The starting design is a 90-residue helical minibinder against a biliverdin-producing heme oxygenase from Hyphomicrobiales. All structures and outcomes described here are model predictions, not experimental results.

Target sequence: MTIITDAEPQTRAKRLRAATNALHERVDHAVMAAKPFATKESYVRFLRFQYRLHRHVEPLYADPSMQILLPDLSSRSRLAALEQDFADLGLSLPEAAFGPELPKAEALGWLYVVEGSNMGAAFLAKDAARIGFSDTFGARHLAGHAEGRGLHWRRFTTALDTVDLTEEEDKRAQAAAALAFEHVYRLVEQELR

Starting design: GEEKIARDMREVDRLAKKMLKHVAKIIDNSKNLKELKKEMRKVMKRFGIDKADAKVLMEFVVLAKDTGDYDDAFYFIYMIFDDKKGYGNL

The predicted pose of the binder on its target:
């Protein structure tokens, strides 16, 4: 019998978090250093950042092969909510391209990053409320789910952990999550600075 | 600057670890869901956790009790204190 050590996190979601925690912290710091909830103008720049990110990843949410692996995936897309947030504020949508379709492992890495932001949205929703925006006006994309944010996140990570990946594919998912955070960082520099 | 951010992150880690010790003990020792929720409400009040955060944290704590995996609850506690210091949680 092989003795298993505690050196490696036991689930895919935990391995993804361990591989990307420092990058995540850098992105969070960069976003909040821009003070996106200080004024309505700064919040508009934040919305542009969010729209470009969610436009980029929409092909992953729309991909039928990924929807088979993650059954509620299409309902998790926030792009329509973001479009309504722009409409609430009387704003035109910024120019934003769809990103590429990705292989299974890389798509999971990117989806981990984007879905993980839903937990941070709990705090951002409170910030948006201080400047007059809510889940029914201007901050719809930050809304929680009717089942609760905790169960909603756990459902995603349970499905993510269940997908069959080879060891090589698991490492590719980790690398892709790191690239996703780097992409988010570049969008922050473009829109919030 | 960067030095202030580093000091604040150490304080966030310290506060989160302090609360986590209480939360882990409550999960370990509670006999049922009713007792778990009662003790968790006391701890969340002690640490000044607002109502919205308390709702989400309770969801993770209940899941942790059910599954034996505390990591999501711990991560969310960290996020609460990071938010209190003004550092984002994207």
């Amino acid at each position: 019998m092989t003795i298993i050590t505690d050196a490696e996190p036991q689930t895919r979601a935990k391995r993804l978090r361990a591989a990307t925690n420092a990058l995540h912290e850098r992105v969070d710091h960069a976003v909040m250093a821009a003070k996106p909830f200080a004024t309505k103008e700064s919040y508009v720049r934040f919305l542009r950042f969010q729209y470009r990110l969610h436009r980029h990843v929409e092909p992953l949410y729309a991909d039928p092969s990924m929807q088979i692996l993650l059954p509620d995936l299409s309902s998790r897309s926030r792009l329509a909510a973001l479009e309504q947030d722009f409409a609430d504020l009387g704003l035109s949508l910024p120019e934003a391209a769809f990103g590429p379709e990705l292989p299974k492992a890389e798509a999971l890495g990117w989806l981990y990053v984007v879905e993980g932001s839903n937990m941070g949205a709990a705090f951002l929703a409170k910030d948006a409320a201080r400047i007059g925006f809510s889940d029914t006006f201007g901050a719809r994309h930050l809304a929680g789910h009717a089942e609760g944010r905790g169960l909603h996140w756990r459902r995603f990570t349970t499905a993510l952990d269940t997908v069959d990946l080879t060891e090589e594919e698991d490492k590719r998912a980790q690398a892709a999550a790191a690239l996703a955070f780097e992409h988010v960082y570049r969008l922050v520099e473009q829109e919030l600075r | 600057g960067e030095e202030k951010i580093a000091r604040d992150m150490r304080e966030v880690d310290r506060l989160a670890k302090k609360m986590l010790k209480h939360v882990a003990k409550i999960i370990d020792n509670s006999k049922n869901l009713k007792e778990l929720k009662k003790e968790m409400r006391k701890v969340m009040k002690r640490f000044g956790i607002d109502k919205a955060d308390a709702k989400v944290l309770m969801e993770f704590v209940v899941l942790a009790k059910d599954t034996g995996d505390y990591d999501d609850a711990f991560y969310f506690i960290y996020m609460i204190f990071d938010d209190k210091k003004g550092y984002g949680n994207l």

The binder sits mainly on its third and fourth helices. Its Phe60, Phe76, Met79 and Ile80 cover a hydrophobic patch formed by target Met119, Phe123 and Trp153. Around this patch, binder aspartates pair with target Lys14, Arg17, Lys126 and Arg154, while the binder's terminal Leu90 reaches target Val31 and Phe49. This sequence is the first working design.

## Mutant 1: F76Q

Binder Phe76, in helix 4, rests against target Met119 and Phe123. As a variant of the working design, F76Q is predicted to be a weaker binder. Glutamine only grazes those residues, and binder Met79 loses target Met119. A polar amide probably covers this greasy surface less well than a ring.

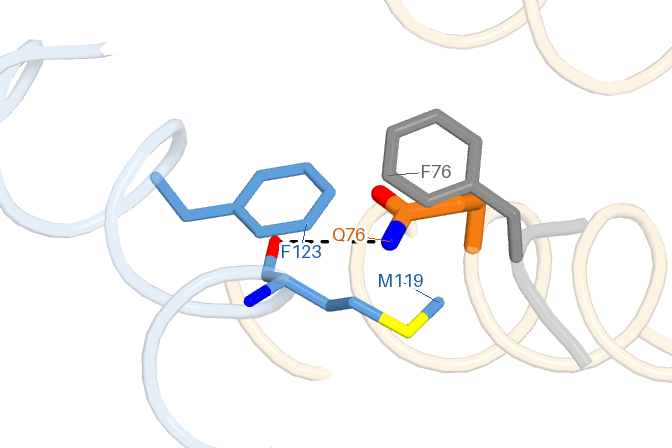
F76Q beside target Met119 and Phe123, with the old side chain gray, the new one orange and target residues blue. Only one of the repeated predictions is pictured each time, with dashes for its possible hydrogen bonds; a bond that most other predictions lack is treated as absent in the text.

## Mutant 2: E59V and D69E

Binder Glu59, in helix 3, hydrogen-bonds to the backbone of target Arg149 and Gly150, and binder loop residue Asp69 pairs with target Lys14. Predicted affinity is far lower than the working design's. No reliable bound arrangement emerges. Valine's side chain cannot make those hydrogen bonds, though the longer acid at position 69 may also contribute.

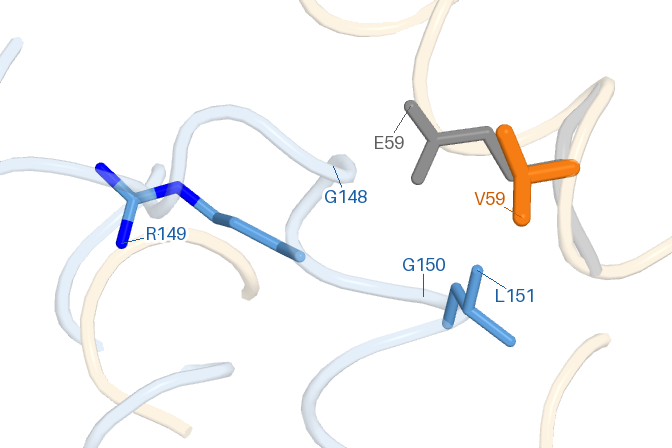
E59V, overlaid on the earlier pose, with target Gly148, Arg149, Gly150 and Leu151.

## Mutant 3: D71N and Y75V

In binder helix 4, Asp71 forms salt bridges with target Lys14 and Arg17, while Tyr75 leans on target Arg17 and hydrogen-bonds to His24. With both mutations, computed affinity drops sharply. The binder's placement becomes uncertain, plausibly through loss of the charge, the tyrosine's reach, or both.

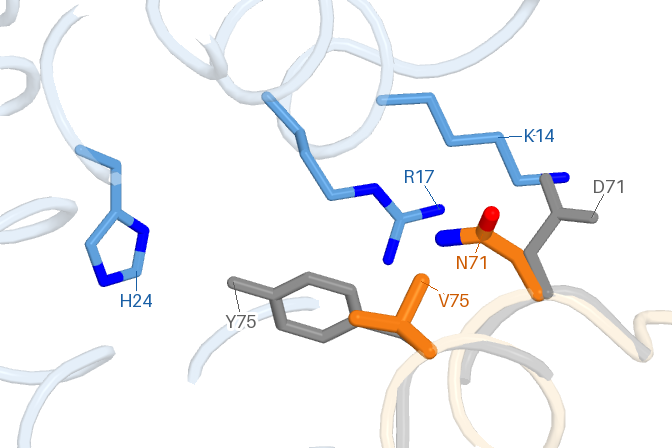
D71N and Y75V, overlaid on the earlier pose, with target Lys14, Arg17 and His24.

## Mutant 4: I5V and D72T

Binder Ile5, in helix 1, just brushes target His29, whereas Asp72, in binder helix 4, pairs with target Arg154. This mutant is predicted to be a much weaker binder. It has no dependable docked position. The missing salt bridge is the likelier cause, but neither mutation is tested alone.

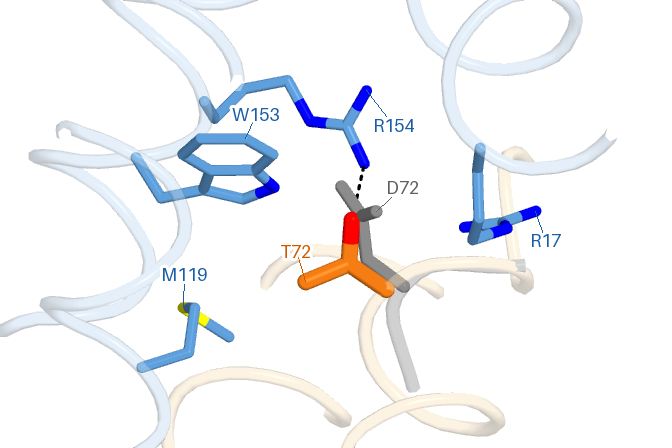
D72T with target Arg17, Met119, Trp153 and Arg154.

## Mutant 5: F60Y and D71T

Binder Phe60, in helix 3, lies against target Met119, Gly150 and Trp153, and binder Asp71 bridges target Lys14 and Arg17. Modelled affinity is far lower than the working design's. The complex cannot be placed with confidence. The added hydroxyl may be awkward to bury, and threonine lacks the aspartate's charge.

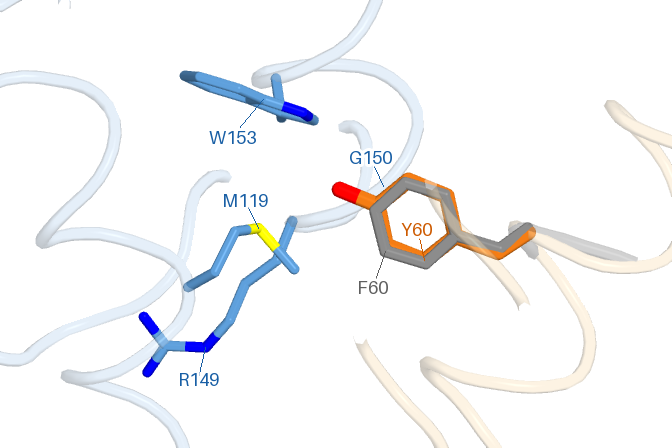
F60Y, overlaid on the earlier pose, with target Met119, Arg149, Gly150 and Trp153.

## Mutant 6: D50M

Binder Asp50, in the loop before helix 3, forms a salt bridge with target Lys126. With D50M, predicted affinity decreases. Methionine finds no lasting partner, and binder Asp83 pairs with the lysine instead, apparently without making up the loss.

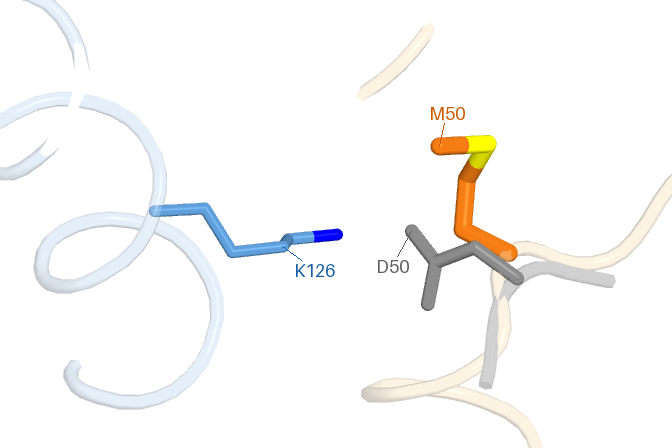
D50M with target Lys126.

## Mutant 7: E59L and L90N

Binder Glu59 holds the target backbone at Arg149 and Gly150, while binder Leu90 nestles against target Val31 and Phe49. The mutant is expected to bind far more weakly than the working design. No convincing pose results. Either swap could be responsible, since one removes hydrogen bonding and the other puts an amide in hydrophobic surroundings.

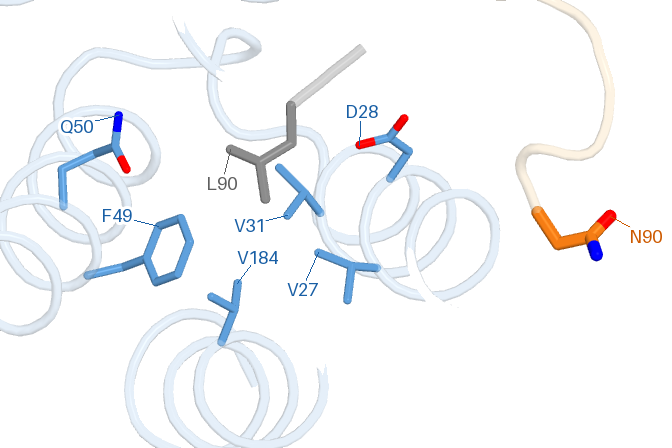
L90N, overlaid on the earlier pose, with target residues including Val27, Val31 and Phe49.

## Mutant 8: L63V

Binder Leu63, in helix 3, touches target Arg154. Predicted affinity for L63V is far higher, and it becomes the working design. Valine keeps that contact and adds target Gly150 and Leu151. Binder Asp72 also gains target Trp153, and binder Tyr75 gains target Met119, although binder Phe76 loses it. The shorter side chain may let the helix settle closer.

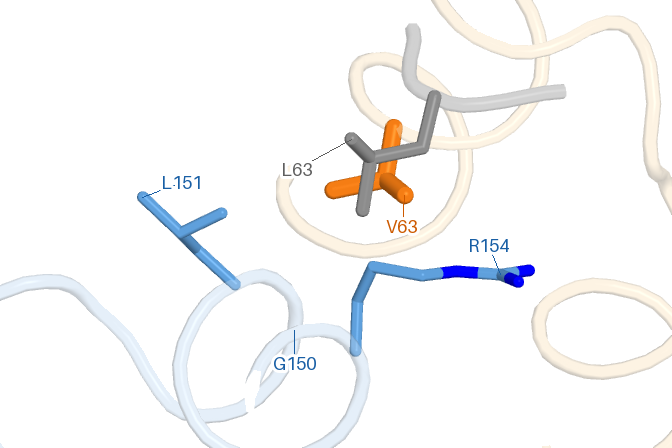
L63V with target Gly150, Leu151 and Arg154.

## Mutant 9: F74L and L90F

Binder Phe74, in helix 4, has no consistent target contact, and binder Leu90 now lies against target Val27 and Asp28. With these mutations, computed affinity decreases. The new leucine reaches target Ile4, and the new phenylalanine adds target Phe49, Leu53, Ser117 and Val184. These gains do not explain the decline.

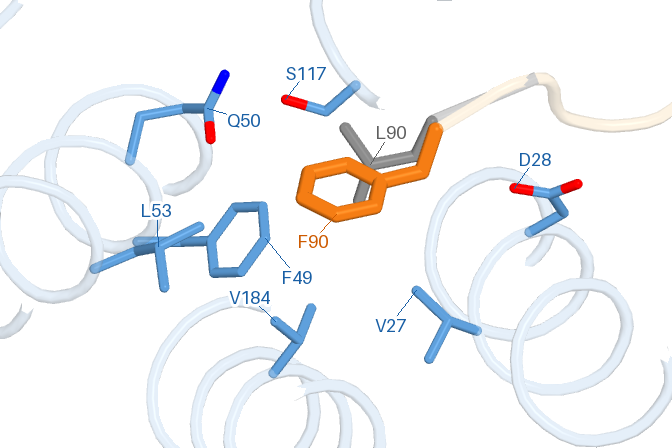
L90F with target residues including Val27, Phe49, Leu53, Ser117 and Val184.

## Mutant 10: L20Q

Binder Leu20, in helix 1, makes no sustained contact with the target. L20Q is predicted to be about as effective a binder as the working design, which keeps its leucine. Glutamine also stays unengaged, probably explaining the tolerance.

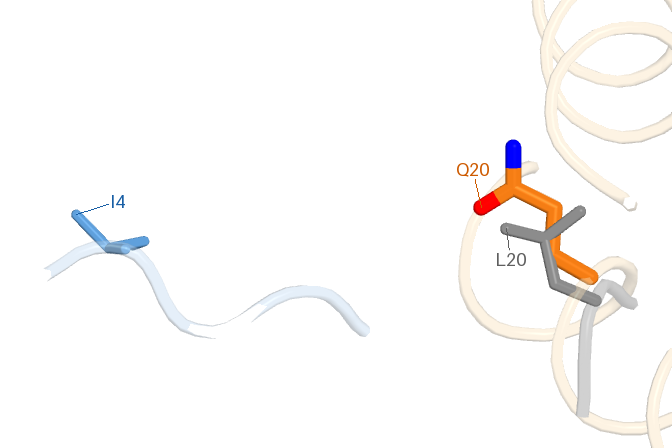
L20Q with target Ile4.

## Mutant 11: F60R and L90G

Binder Phe60 sits among target Met119, Arg149, Gly150 and Trp153, and binder Leu90 meets target Val27 and Asp28. Expected affinity is far lower than the working design's. The binding mode is left unresolved. Arginine may be repelled by nearby target arginines, while glycine removes the terminal side chain altogether.

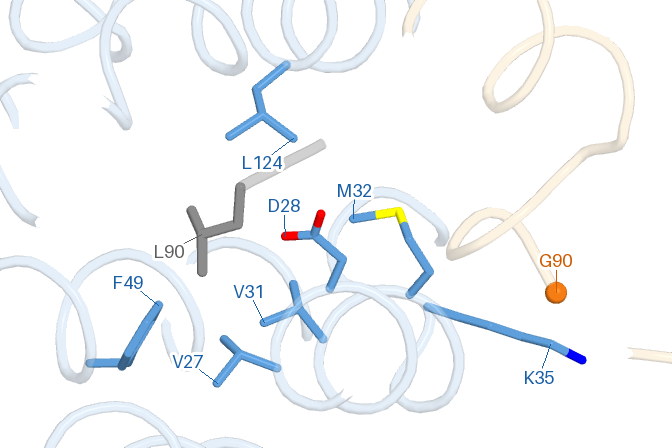
L90G, overlaid on the earlier pose, with target residues including Val27, Asp28, Val31 and Phe49.

## Mutant 12: D82K and D83H

In binder helix 4, Asp82 has no stable partner, while Asp83 touches target Phe123 and pairs with Lys126 but sits near the target's like-charged Asp127. With both mutations, predicted affinity increases, and the pair joins L63V in the working design. Binder Lys82 forms salt bridges with target Glu25 and Asp28, and binder His83 hydrogen-bonds to target Asp127. Binder helix 1 also gains contact with target Ile3. Better charge matching is the likely reason, though the credit cannot be divided.

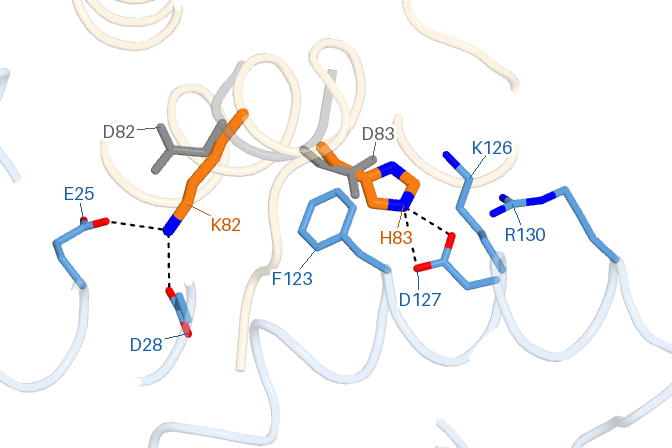
D82K and D83H with target Glu25, Asp28, Phe123, Lys126, Asp127 and Arg130.

## Mutant 13: D53Y

Binder Asp53, in helix 3, forms a salt bridge with target Lys126. As a variant of the working design, D53Y is a weaker binder in the prediction. Tyrosine lies against target Phe123 and Lys126, but this packing seems not to repay the lost charge pair.

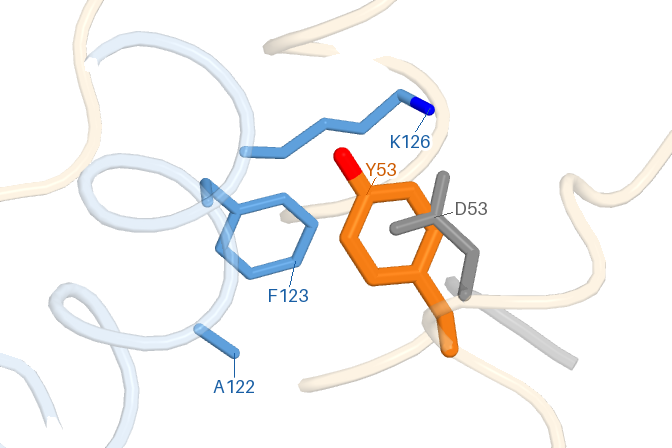
D53Y with target Ala122, Phe123 and Lys126.

## Mutant 14: A52H and F60E

In binder helix 3, Ala52 touches target Lys126, and Phe60 covers target Met119, Arg149, Gly150 and Trp153. Modelled affinity is lower than the working design's. Histidine adds target Ala122, but glutamate only skims target Met119 and Gly150. Losing the ring is the probable cost, although it is not isolated here.

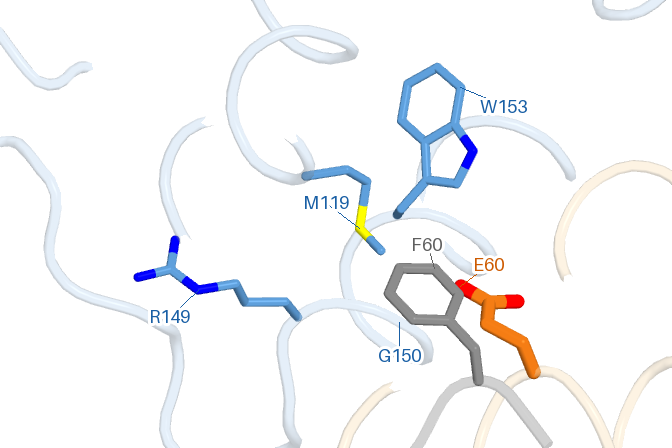
F60E with target Met119, Arg149, Gly150 and Trp153.

## Mutant 15: D53W

This mutation again replaces binder Asp53, a partner of target Lys126. With D53W, computed affinity decreases. Tryptophan spreads over target Ala122, Phe123 and Lys126, while binder Glu59 and Phe60 lose contacts with target Arg149. As with tyrosine, extra surface appears a poor substitute for charge.

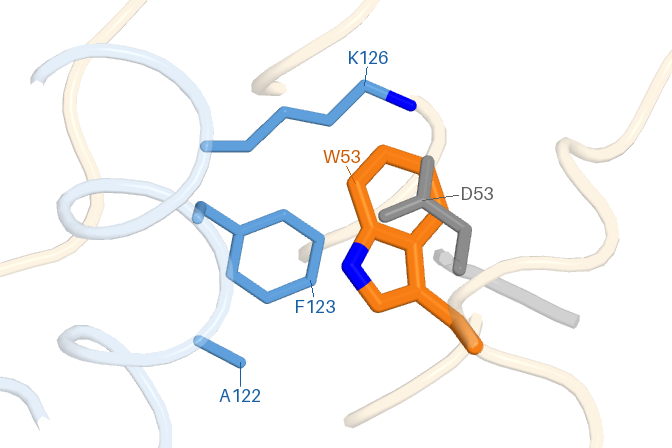
D53W with target Ala122, Phe123 and Lys126.

## Mutant 16: D13L and D53K

Binder Asp13, in helix 1, hydrogen-bonds to target Thr2, and binder Asp53 pairs with target Lys126. The mutant is predicted to bind more weakly than the working design. Leucine loses the threonine contact, and lysine touches target Phe123 without a salt bridge. This fits a preference for an acid at binder position 53, though D13L may share the cost.

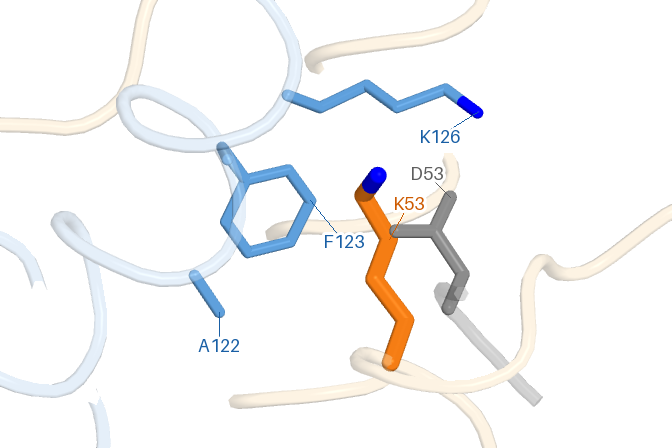
D53K with target Ala122, Phe123 and Lys126.

## The resulting design

The best design overall carries L63V, D82K and D83H. Its interface is modelled with confidence, and it is predicted to bind far better than the start.

Final sequence: GEEKIARDMREVDRLAKKMLKHVAKIIDNSKNLKELKKEMRKVMKRFGIDKADAKVLMEFVVVAKDTGDYDDAFYFIYMIFKHKKGYGNL

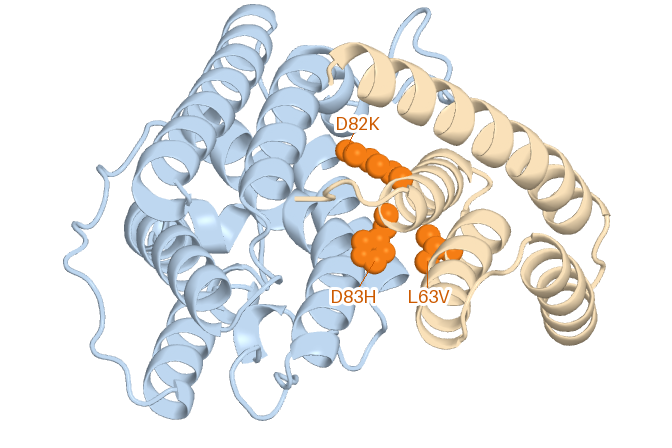
The final complex, with the target pale blue, the binder pale orange and the side chains changed by L63V, D82K and D83H as orange spheres.

The predictions favor a hydrophobic center, with binder Phe60 and Phe76, supported by Met79 and Ile80, covering target Met119, Phe123 and Trp153. They prefer compact valine to leucine at binder position 63, and favor keeping leucine at 90.

Around that center, they favor matched charges: binder Asp50 and Asp53 for target Lys126, and binder Asp69, Asp71 and Asp72 for target Lys14, Arg17 and Arg154. Binder Lys82 and His83 together suit the target's acidic Glu25, Asp28 and Asp127. Binder Glu59 and Tyr75 also look worth keeping. The evidence is most direct at binder positions 50, 53, 63 and 76, where mutations stand alone. Overall, the predictions argue against putting polar side chains in the center, facing target acids with binder acids, or trading a salt bridge for bulk.